Q: What is the starting design, and how does it sit on its target?

A: It is a 74-residue minibinder against a PaaI family thioesterase from Brevundimonas aveniformis.

Target: MISAEFRAVLHQLVTTPPHPAALGFRLDHVDTDGAVLAVPWREDLVGDAGSGVLSGGVVSSLLDHACGVAVWTALKTFQPIATLDMRIDYMRAAVPQREIFARTHVFRLTRSIAFVRGLADDGDPADPVAAVQAAFMLNSDGGRRAGANLAGTRP

Starting binder: DREFRRRKREAEEALARFRRPVDNGASPRERNRALEDFVDDHLDLVDVARALGSPAKMAIARPILREARALLDR

Predicted starting complex, target first:
């Protein structure tokens, strides 16, 4: 169950940082291990002026943010996370003038990595524009791990 | 370098140890323990690649993780 306070922080994280604010992201839905973010169509987000198709970079950014929200929701805390790997398979161009939804969920949670899947669609979840598979590093105390590398050089 | 190669070998061996219980239909608990061990070794490899600042070494590490992810579908 997601508290109202936790949801309010998620909403702020989706809408107020400069990059997602510039793109106009909104938090459409959250549950215990998943998230849905949306971005409206705008002419200034178009990647190909001739077709009116939104930039693939907008779709990939939406998916990345939706994955991160899903991870925080599954963890139930706002600890630091970092994208370790993300693969996006584009299936078709989004229809111009339609809002894009990114629907993501954590499908495996380990101590140090969360594995996330999702789909982007332009209104019909059964007809996706893109699919994402991602892994997020949890508790990224890289300095502690980097220190272990140095300790292995001399007795 | 030598430390990267050692960590790569360790991550690949941990992947093989994770693959075996998956292939054998082992319990979720056994599979999860092997997965956690793999994740630890893989992050050690990633830490070395990032410390070296090498996009090429990160590119070598990525398929190892993706193979483990594919095993989660079984």
């Amino acid at each position: 169950m997601i508290s109202a306070e936790f949801r309010a922080v998620l909403h702020q994280l989706v809408t107020t940082p400069p990059h997602p604010a510039a793109l106009g992201f909104r938090l459409d839905h959250v549950d215990t291990d998943g998230a849905v973010l949306a971005v409206p169509w705008r002419e200034d987000l178009v990647g190909d002026a001739g077709s009116g198709v939104l930039s693939g970079g907008v779709v990939s950014s939406l998916l990345d943010h939706a994955c991160g929200v899903a991870v925080w929701t599954a963890l139930k805390t706002f600890q630091p996370i970092a994208t370790l790997d993300m693969r996006i398979d584009y299936m078709r161009a989004a229809v111009p003038q339609r809002e894009i939804f990114a629907r993501t969920h954590v499908f495996r949670l380990t101590r140090s990595i969360a594995f996330v899947r999702g789909l982007a669609d332009d209104g019909d979840p059964a007809d996706p524009v893109a699919a994402v598979q991602a892994a997020f590093m949890l508790n990224s105390d890289g300095g502690r791990r980097a220190g272990a590398n140095l300790a292995g050089t001399r007795p | 370098d030598r430390e990267f190669r050692r960590r790569k070998r360790e991550a690949e061996e941990a992947l093989a140890r994770f693959r075996r219980p998956v292939d054998n239909g082992a319990s979720p608990r056994e599979r999860n323990r092997a997965l956690e061990d793999f994740v630890d070794d893989h992050l050690d490899l990633v830490d070395v690649a990032r410390a070296l600042g090498s996009p090429a070494k990160m590119a070598i590490a990525r398929p190892i993780l993706r193979e483990a992810r594919a095993l989660l579908d079984r």

Binder helices 2 and 3 lie across a patch of target strands and loops. Helix 2 covers the target loop from Thr110 to Ser112 and offers acidic side chains to the target's Arg111 and Arg145. Helix 3 lays leucines against the target's Leu84, Phe107 and Phe115, and arginines against its Asp85. Every structure and every shift in binding described here is a computed prediction, unconfirmed by measurement.

Q: What do the binder edits p.Phe18Tyr and p.Pro55Ser do together?

A: They are expected to help, and this mutant becomes the parent sequence. Neither position 18 in helix 1 nor position 55 in helix 3 holds a steady contact with the target, before or after. Elsewhere, binder Leu43 gains target Leu84, while binder Arg66 leaves target Arg87. The contacts offer no clear explanation, and neither edit can be credited alone.

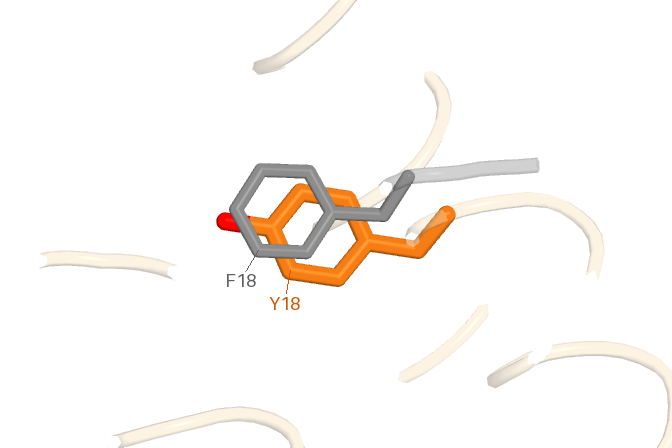
The site of p.Phe18Tyr, with the old side chain gray and the new one orange; target residues, blue in these close-ups, are too distant to appear. These views use one predicted model apiece and draw its polar contacts as dashes; some don't hold up in repeat predictions, and the text doesn't count them.

Q: What about p.Leu35Gln in helix 2?

A: It is expected to hurt badly, so the parent sequence stays. Leu35 rests against target Arg108 and Thr110, whereas the mutant cannot be placed reliably on the target. A polar amide is probably a poor replacement for leucine against the carbon-rich parts of those side chains.

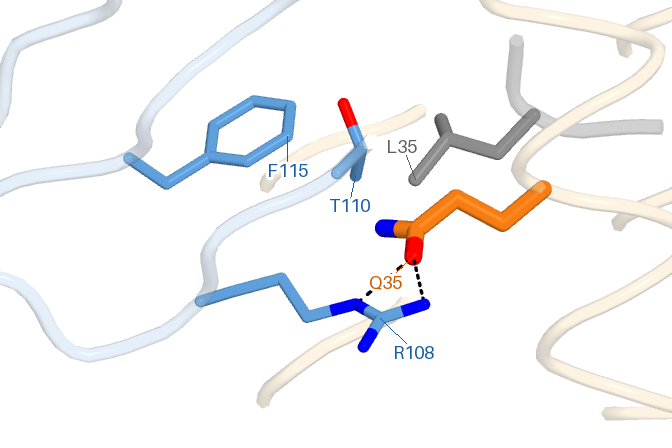
The p.Leu35Gln edit beside target Arg108, Thr110 and Phe115.

Q: And p.Arg66Ala with p.Leu72Phe, both in helix 3?

A: This pair is expected to hurt greatly and is dropped. Arg66 forms a salt bridge with target Asp85, and Leu72 nestles among target Phe107, Arg108 and Phe115. The mutant's position is uncertain. Alanine gives up the charge and phenylalanine may crowd its neighbours, so either could be responsible.

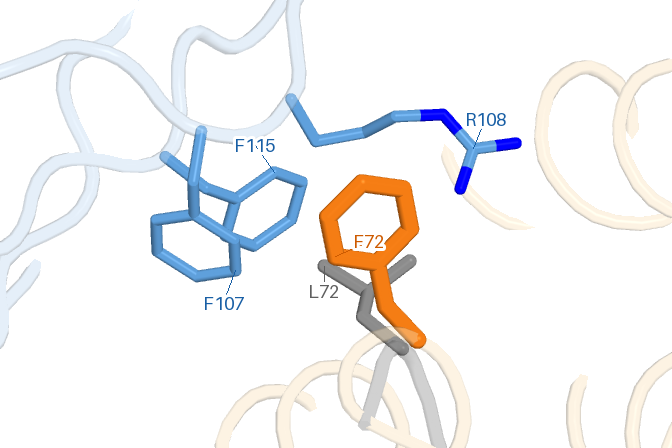
The p.Leu72Phe edit, overlaid on the parent's pose, near target Phe107, Arg108 and Phe115.

Q: How does p.Glu36Asp with p.Val46Ile fare?

A: These helix 2 edits are expected to hurt a great deal and are not kept. Glu36 lies against target Thr110 and Arg111, making a salt bridge to Arg111 and a hydrogen bond to its backbone. The shorter aspartate only grazes these residues. Ile46 meets target Leu84 as valine does, but binder Leu43 loses that contact, and binder Arg66 regains target Arg87. Lost reach at 36 is a plausible cause, though the edits are not separated.

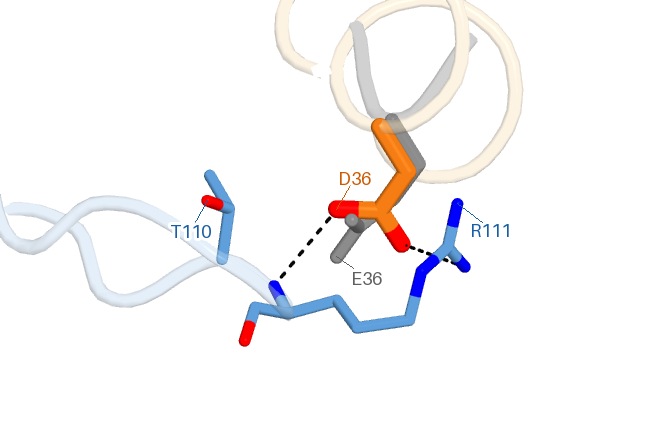
The p.Glu36Asp edit facing target Thr110 and Arg111.

Q: What happens with p.Asn32Gly and p.Arg50Gln?

A: The mutant is expected to hurt binding severely and is set aside. In helix 2, Asn32 hydrogen-bonds to target Arg108, while Arg50 just brushes target Met137. No dependable binding position emerges. Glycine removes the hydrogen-bonding side chain and tends to loosen helices, but this pair cannot show which edit matters.

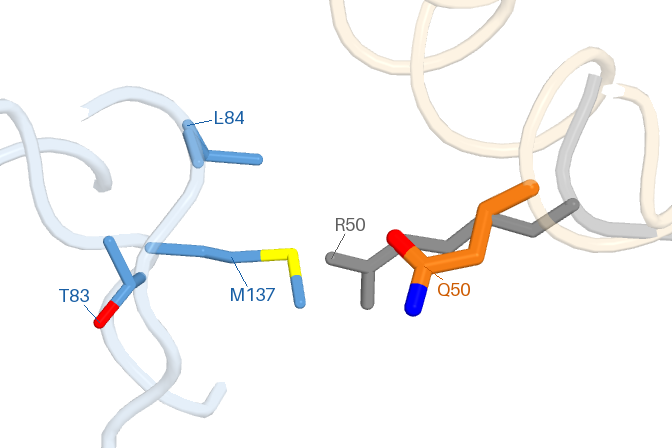
The p.Arg50Gln edit, overlaid on the parent's pose, near target Thr83, Leu84 and Met137.

Q: What does p.Arg50Tyr do?

A: It too is expected to hurt heavily, leaving the parent sequence in place. The mutant's placement is unreliable, which the loss of arginine's faint contact with target Met137 hardly explains. Perhaps a rigid ring fits poorly where a flexible chain can bend away.

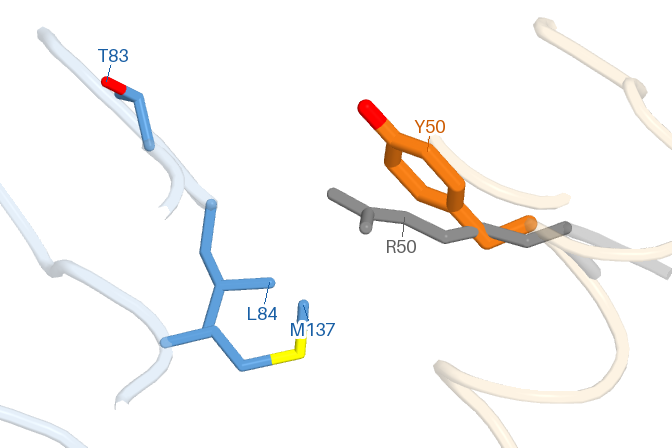
The p.Arg50Tyr edit, overlaid on the parent's pose, near target Thr83, Leu84 and Met137.

Q: And p.Glu36Pro?

A: Expect it to hurt sharply; it is not carried forward. The mutant finds no convincing seat on the target. Proline can reproduce neither of glutamate's polar links to target Arg111, and it may also distort helix 2.

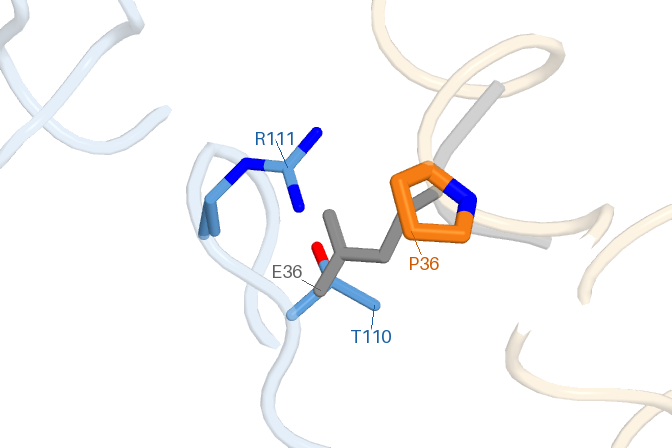
The p.Glu36Pro edit, overlaid on the parent's pose, by target Thr110 and Arg111.

Q: What comes of p.Glu36Ile with p.Leu65Val?

A: Together they are expected to hurt considerably and are discarded. How the mutant would sit is unclear. Isoleucine has no charge to offer target Arg111. In helix 3, Leu65 fits against target Leu84 and Phe115, which the shorter valine may struggle to reach. Either change could account for the loss.

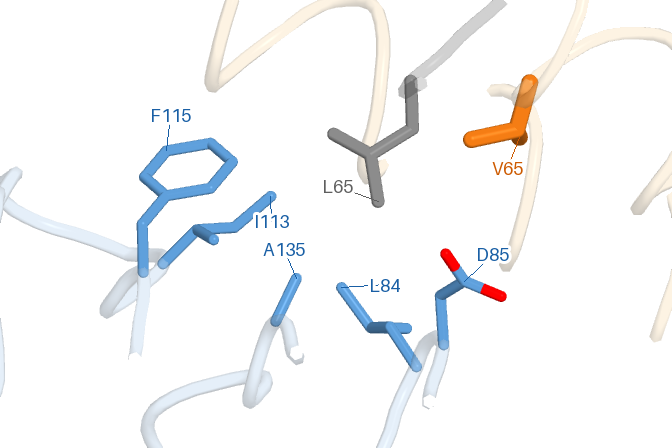
The p.Leu65Val edit, overlaid on the parent's pose, near target Leu84, Ile113 and Phe115.

Q: How about p.Arg50Val with p.Leu72Asp?

A: The parent sequence stays, as this mutant is expected to hurt binding badly. It has no trustworthy docked arrangement. Arg50 has little contact to lose, whereas aspartate at 72 would press a charge against target Phe107 and Phe115. That seems costly, although valine may contribute too.

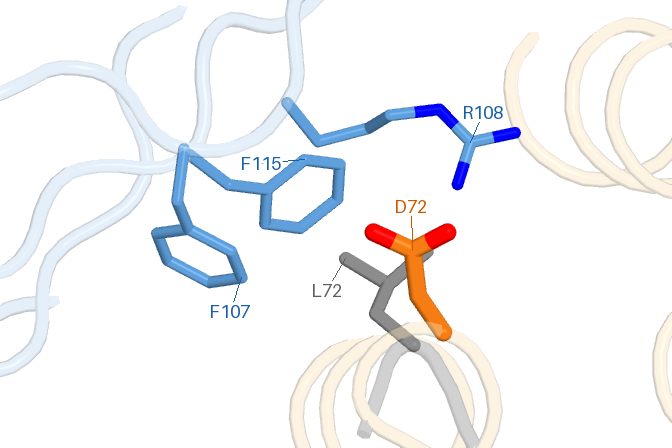
The p.Leu72Asp edit, overlaid on the parent's pose, among target Phe107, Arg108 and Phe115.

Q: What is the effect of p.Asp40Glu with p.Asp73Tyr?

A: They are expected to hurt substantially and are left behind. In helix 2, Asp40 bridges target Arg111 and Arg145; glutamate keeps Arg111 but trades Arg145 for a hydrogen bond to target Ser112. In helix 3, Tyr73 gives up aspartate's salt bridge with target Arg117. It instead leans on target Phe107, Arg117 and Gln133, hydrogen-bonding to the last. The new contacts apparently fail to repay the lost charge pairs.

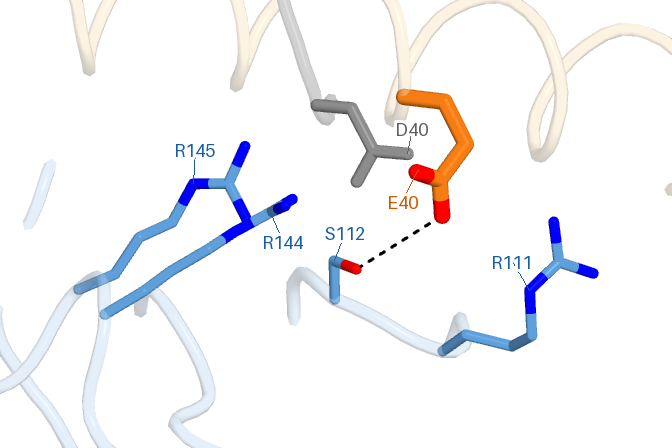
The p.Asp40Glu edit among target Arg111, Ser112, Arg144 and Arg145.

Q: And p.Glu36Lys with p.Arg62Glu?

A: This combination is expected to hurt severely and is not retained. The mutant's orientation is unresolved. Both edits reverse a charge in a salt bridge: Lys36 would face target Arg111, and Glu62 in helix 3 would face target Asp85. Repulsion at either site could explain the result.

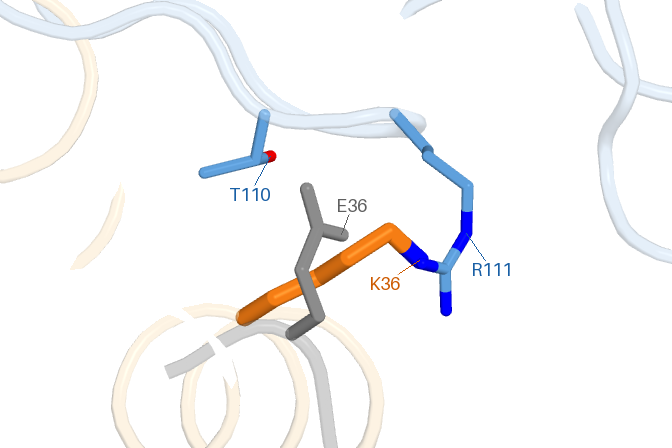
The p.Glu36Lys edit, overlaid on the parent's pose, by target Thr110 and Arg111.

Q: What do p.Leu35Val and p.Glu36Trp do?

A: They are expected to hurt greatly, so neither is adopted. No clear binding geometry appears. Valine offers less surface to target Arg108 and Thr110, and tryptophan puts a large neutral ring where an acid pairs with target Arg111. Their separate effects are unknown.

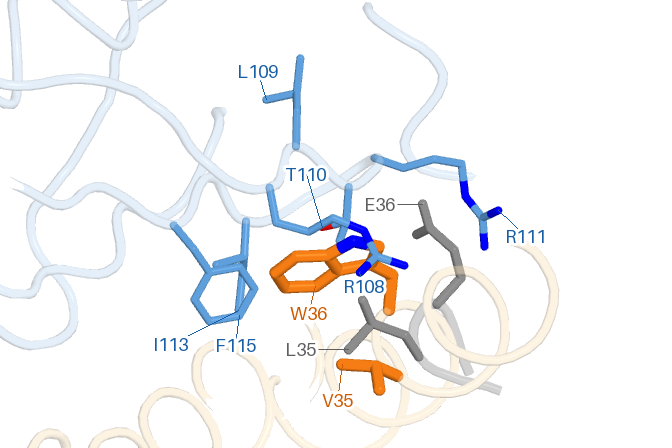
The p.Leu35Val and p.Glu36Trp edits, overlaid on the parent's pose, near target Arg108, Thr110 and Arg111.

Q: What about p.Arg69Lys in helix 3?

A: It is expected to hurt, and the parent sequence stands. Arg69 forms a salt bridge with target Asp85 and lies against target Phe107, Phe115 and Gln133. Lysine keeps the bridge and Phe115 but loses Phe107 and Gln133. Preserving the charge therefore seems insufficient, and the fit against neighbouring residues probably matters.

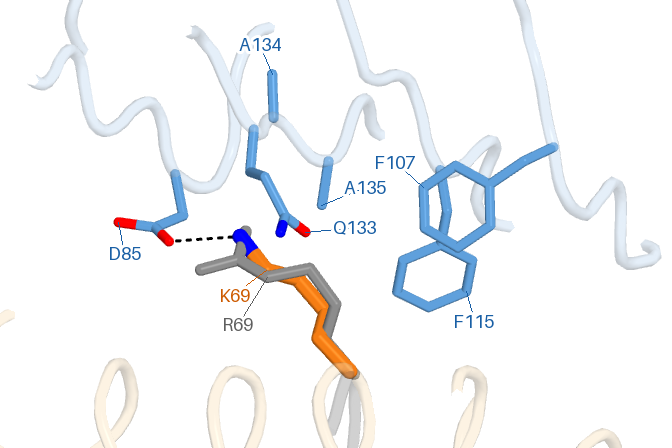
The p.Arg69Lys edit near target Asp85, Phe107, Phe115 and Gln133.

Q: How does p.Glu36His fare?

A: On its own it is expected to hurt heavily, and it is dropped. The mutant cannot be positioned with confidence. Histidine can form hydrogen bonds, but lacks the negative charge that pairs with target Arg111. Taken with the aspartate mutant, this suggests the site needs both glutamate's charge and its length.

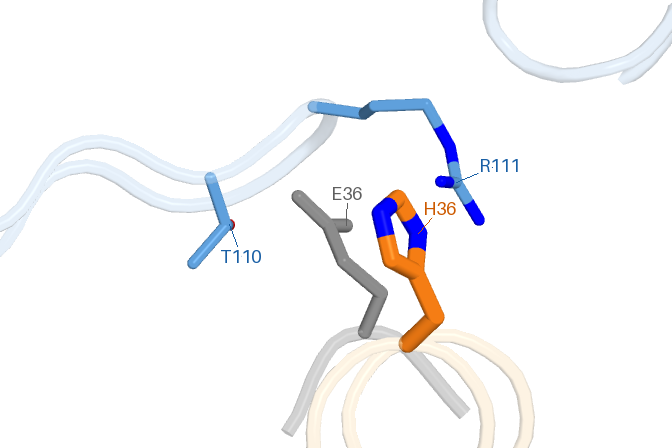
The p.Glu36His edit, overlaid on the parent's pose, by target Thr110 and Arg111.

Q: And p.Val39Ala with p.Leu72Asn?

A: The pair is expected to hurt markedly and goes no further. Val39 in helix 2 tucks against target Thr110, Ser112 and Ile113, but the mutant's placement is doubtful. Alanine may leave a gap there, while asparagine brings a polar group to target Phe107 and Phe115. Either could weaken the hydrophobic contact.

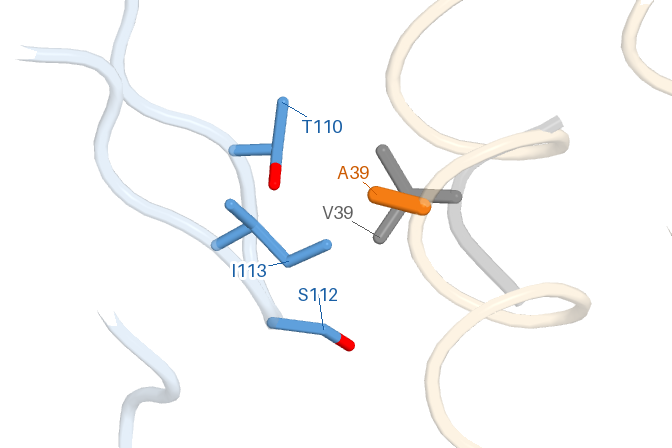
The p.Val39Ala edit beside target Thr110, Ser112 and Ile113.

Q: What happens with p.Arg50Leu and p.Leu72Met?

A: They are expected to hurt a great deal, and the parent sequence is unchanged. Again no reliable arrangement emerges. Methionine stays hydrophobic but may not match leucine's branched fit against target Phe107 and Phe115. Leucine replacing the arginine near target Met137 could equally be responsible.

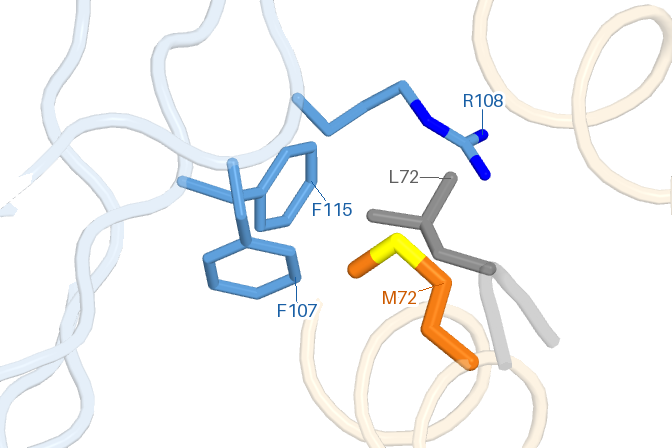
The p.Leu72Met edit among target Phe107, Arg108 and Phe115.

Q: What does p.Arg69Thr do?

A: It is expected to help, making this mutant the new parent sequence. Threonine gives up the salt bridge to target Asp85 and the contact with target Phe107, yet stays against target Phe115 and Gln133. Lysine keeps that bridge and loses Gln133, so a compact fit by Gln133 may matter more than charge. Binder Arg62 and Arg66 still pair with Asp85, which could make another positive charge unnecessary.

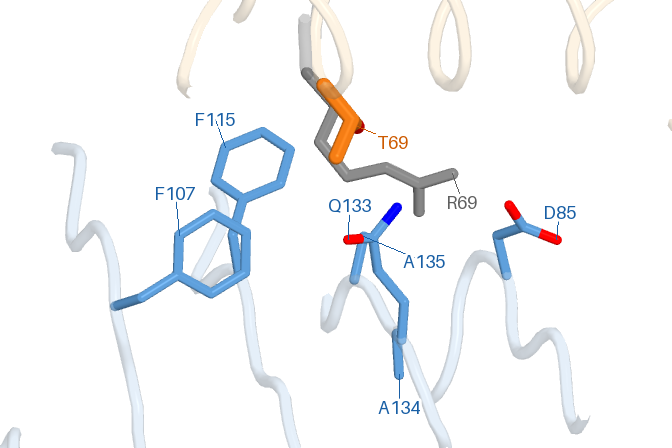
The p.Arg69Thr edit near target Asp85, Phe107, Phe115 and Gln133.

Q: And p.Arg50Gln by itself?

A: It is expected to make no real difference, so the parent sequence keeps Arg50. Arginine only skims target Met137 and Ala146, and glutamine makes no lasting contact. This points to p.Asn32Gly as the likelier problem in the earlier pair, although the parent sequence has since changed.

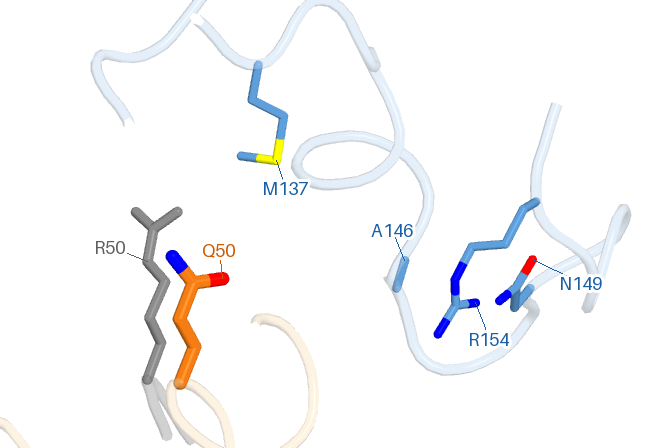
The p.Arg50Gln edit near target Met137, Ala146, Asn149 and Arg154.

Q: What about p.Arg66Ile?

A: This edit is expected to hurt and is not kept. Isoleucine loses the salt bridge with target Asp85 and rests against target Arg87 instead, while binder Thr69 loses target Phe115. The charge pair at 66 appears more useful than the hydrophobic contact that replaces it.

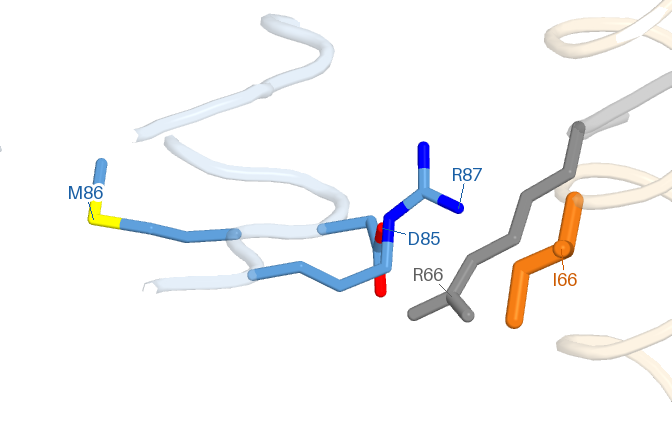
The p.Arg66Ile edit beside target Asp85, Met86 and Arg87.

Q: Which design comes out best overall?

A: The one carrying p.Phe18Tyr, p.Pro55Ser and p.Arg69Thr. It is predicted to bind better than the starting design, with a confidently modelled interface.

Final binder: DREFRRRKREAEEALARYRRPVDNGASPRERNRALEDFVDDHLDLVDVARALGSSAKMAIARPILREATALLDR

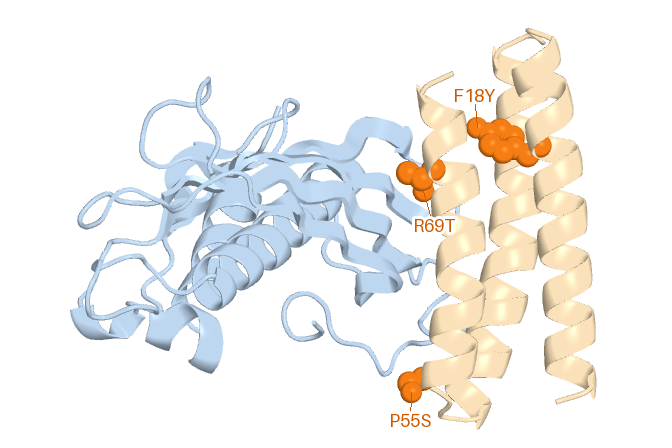
The final complex, with the target pale blue, the binder pale orange and the side chains changed from the start as orange spheres.

Q: So what does this target want from a binder?

A: The predictions favor a hydrophobic core with matched charges around it. On helix 2, binder Leu35, Val39, Leu43 and Val46 cover a target surface that includes Arg108, Thr110, Ile113 and Leu84. On helix 3, Leu65 and Leu72 flank target Phe115. Position 69 does best with compact threonine against target Phe115 and Gln133.

Among the charges, the predictions favor glutamate at binder position 36 for target Arg111. They also retain aspartates at 40, 47 and 73 for target Arg111, Arg145 and Arg117, and arginines at 62 and 66 for target Asp85. Binder Asn32 is probably worth keeping.

Single edits argue against glutamine at 35, proline or histidine at 36, tyrosine at 50, lysine at 69 and isoleucine at 66. Paired edits, with less certainty about the cause, argue against shortening Glu36, reversing the paired charges, shrinking the hydrophobic side chains or replacing Leu72.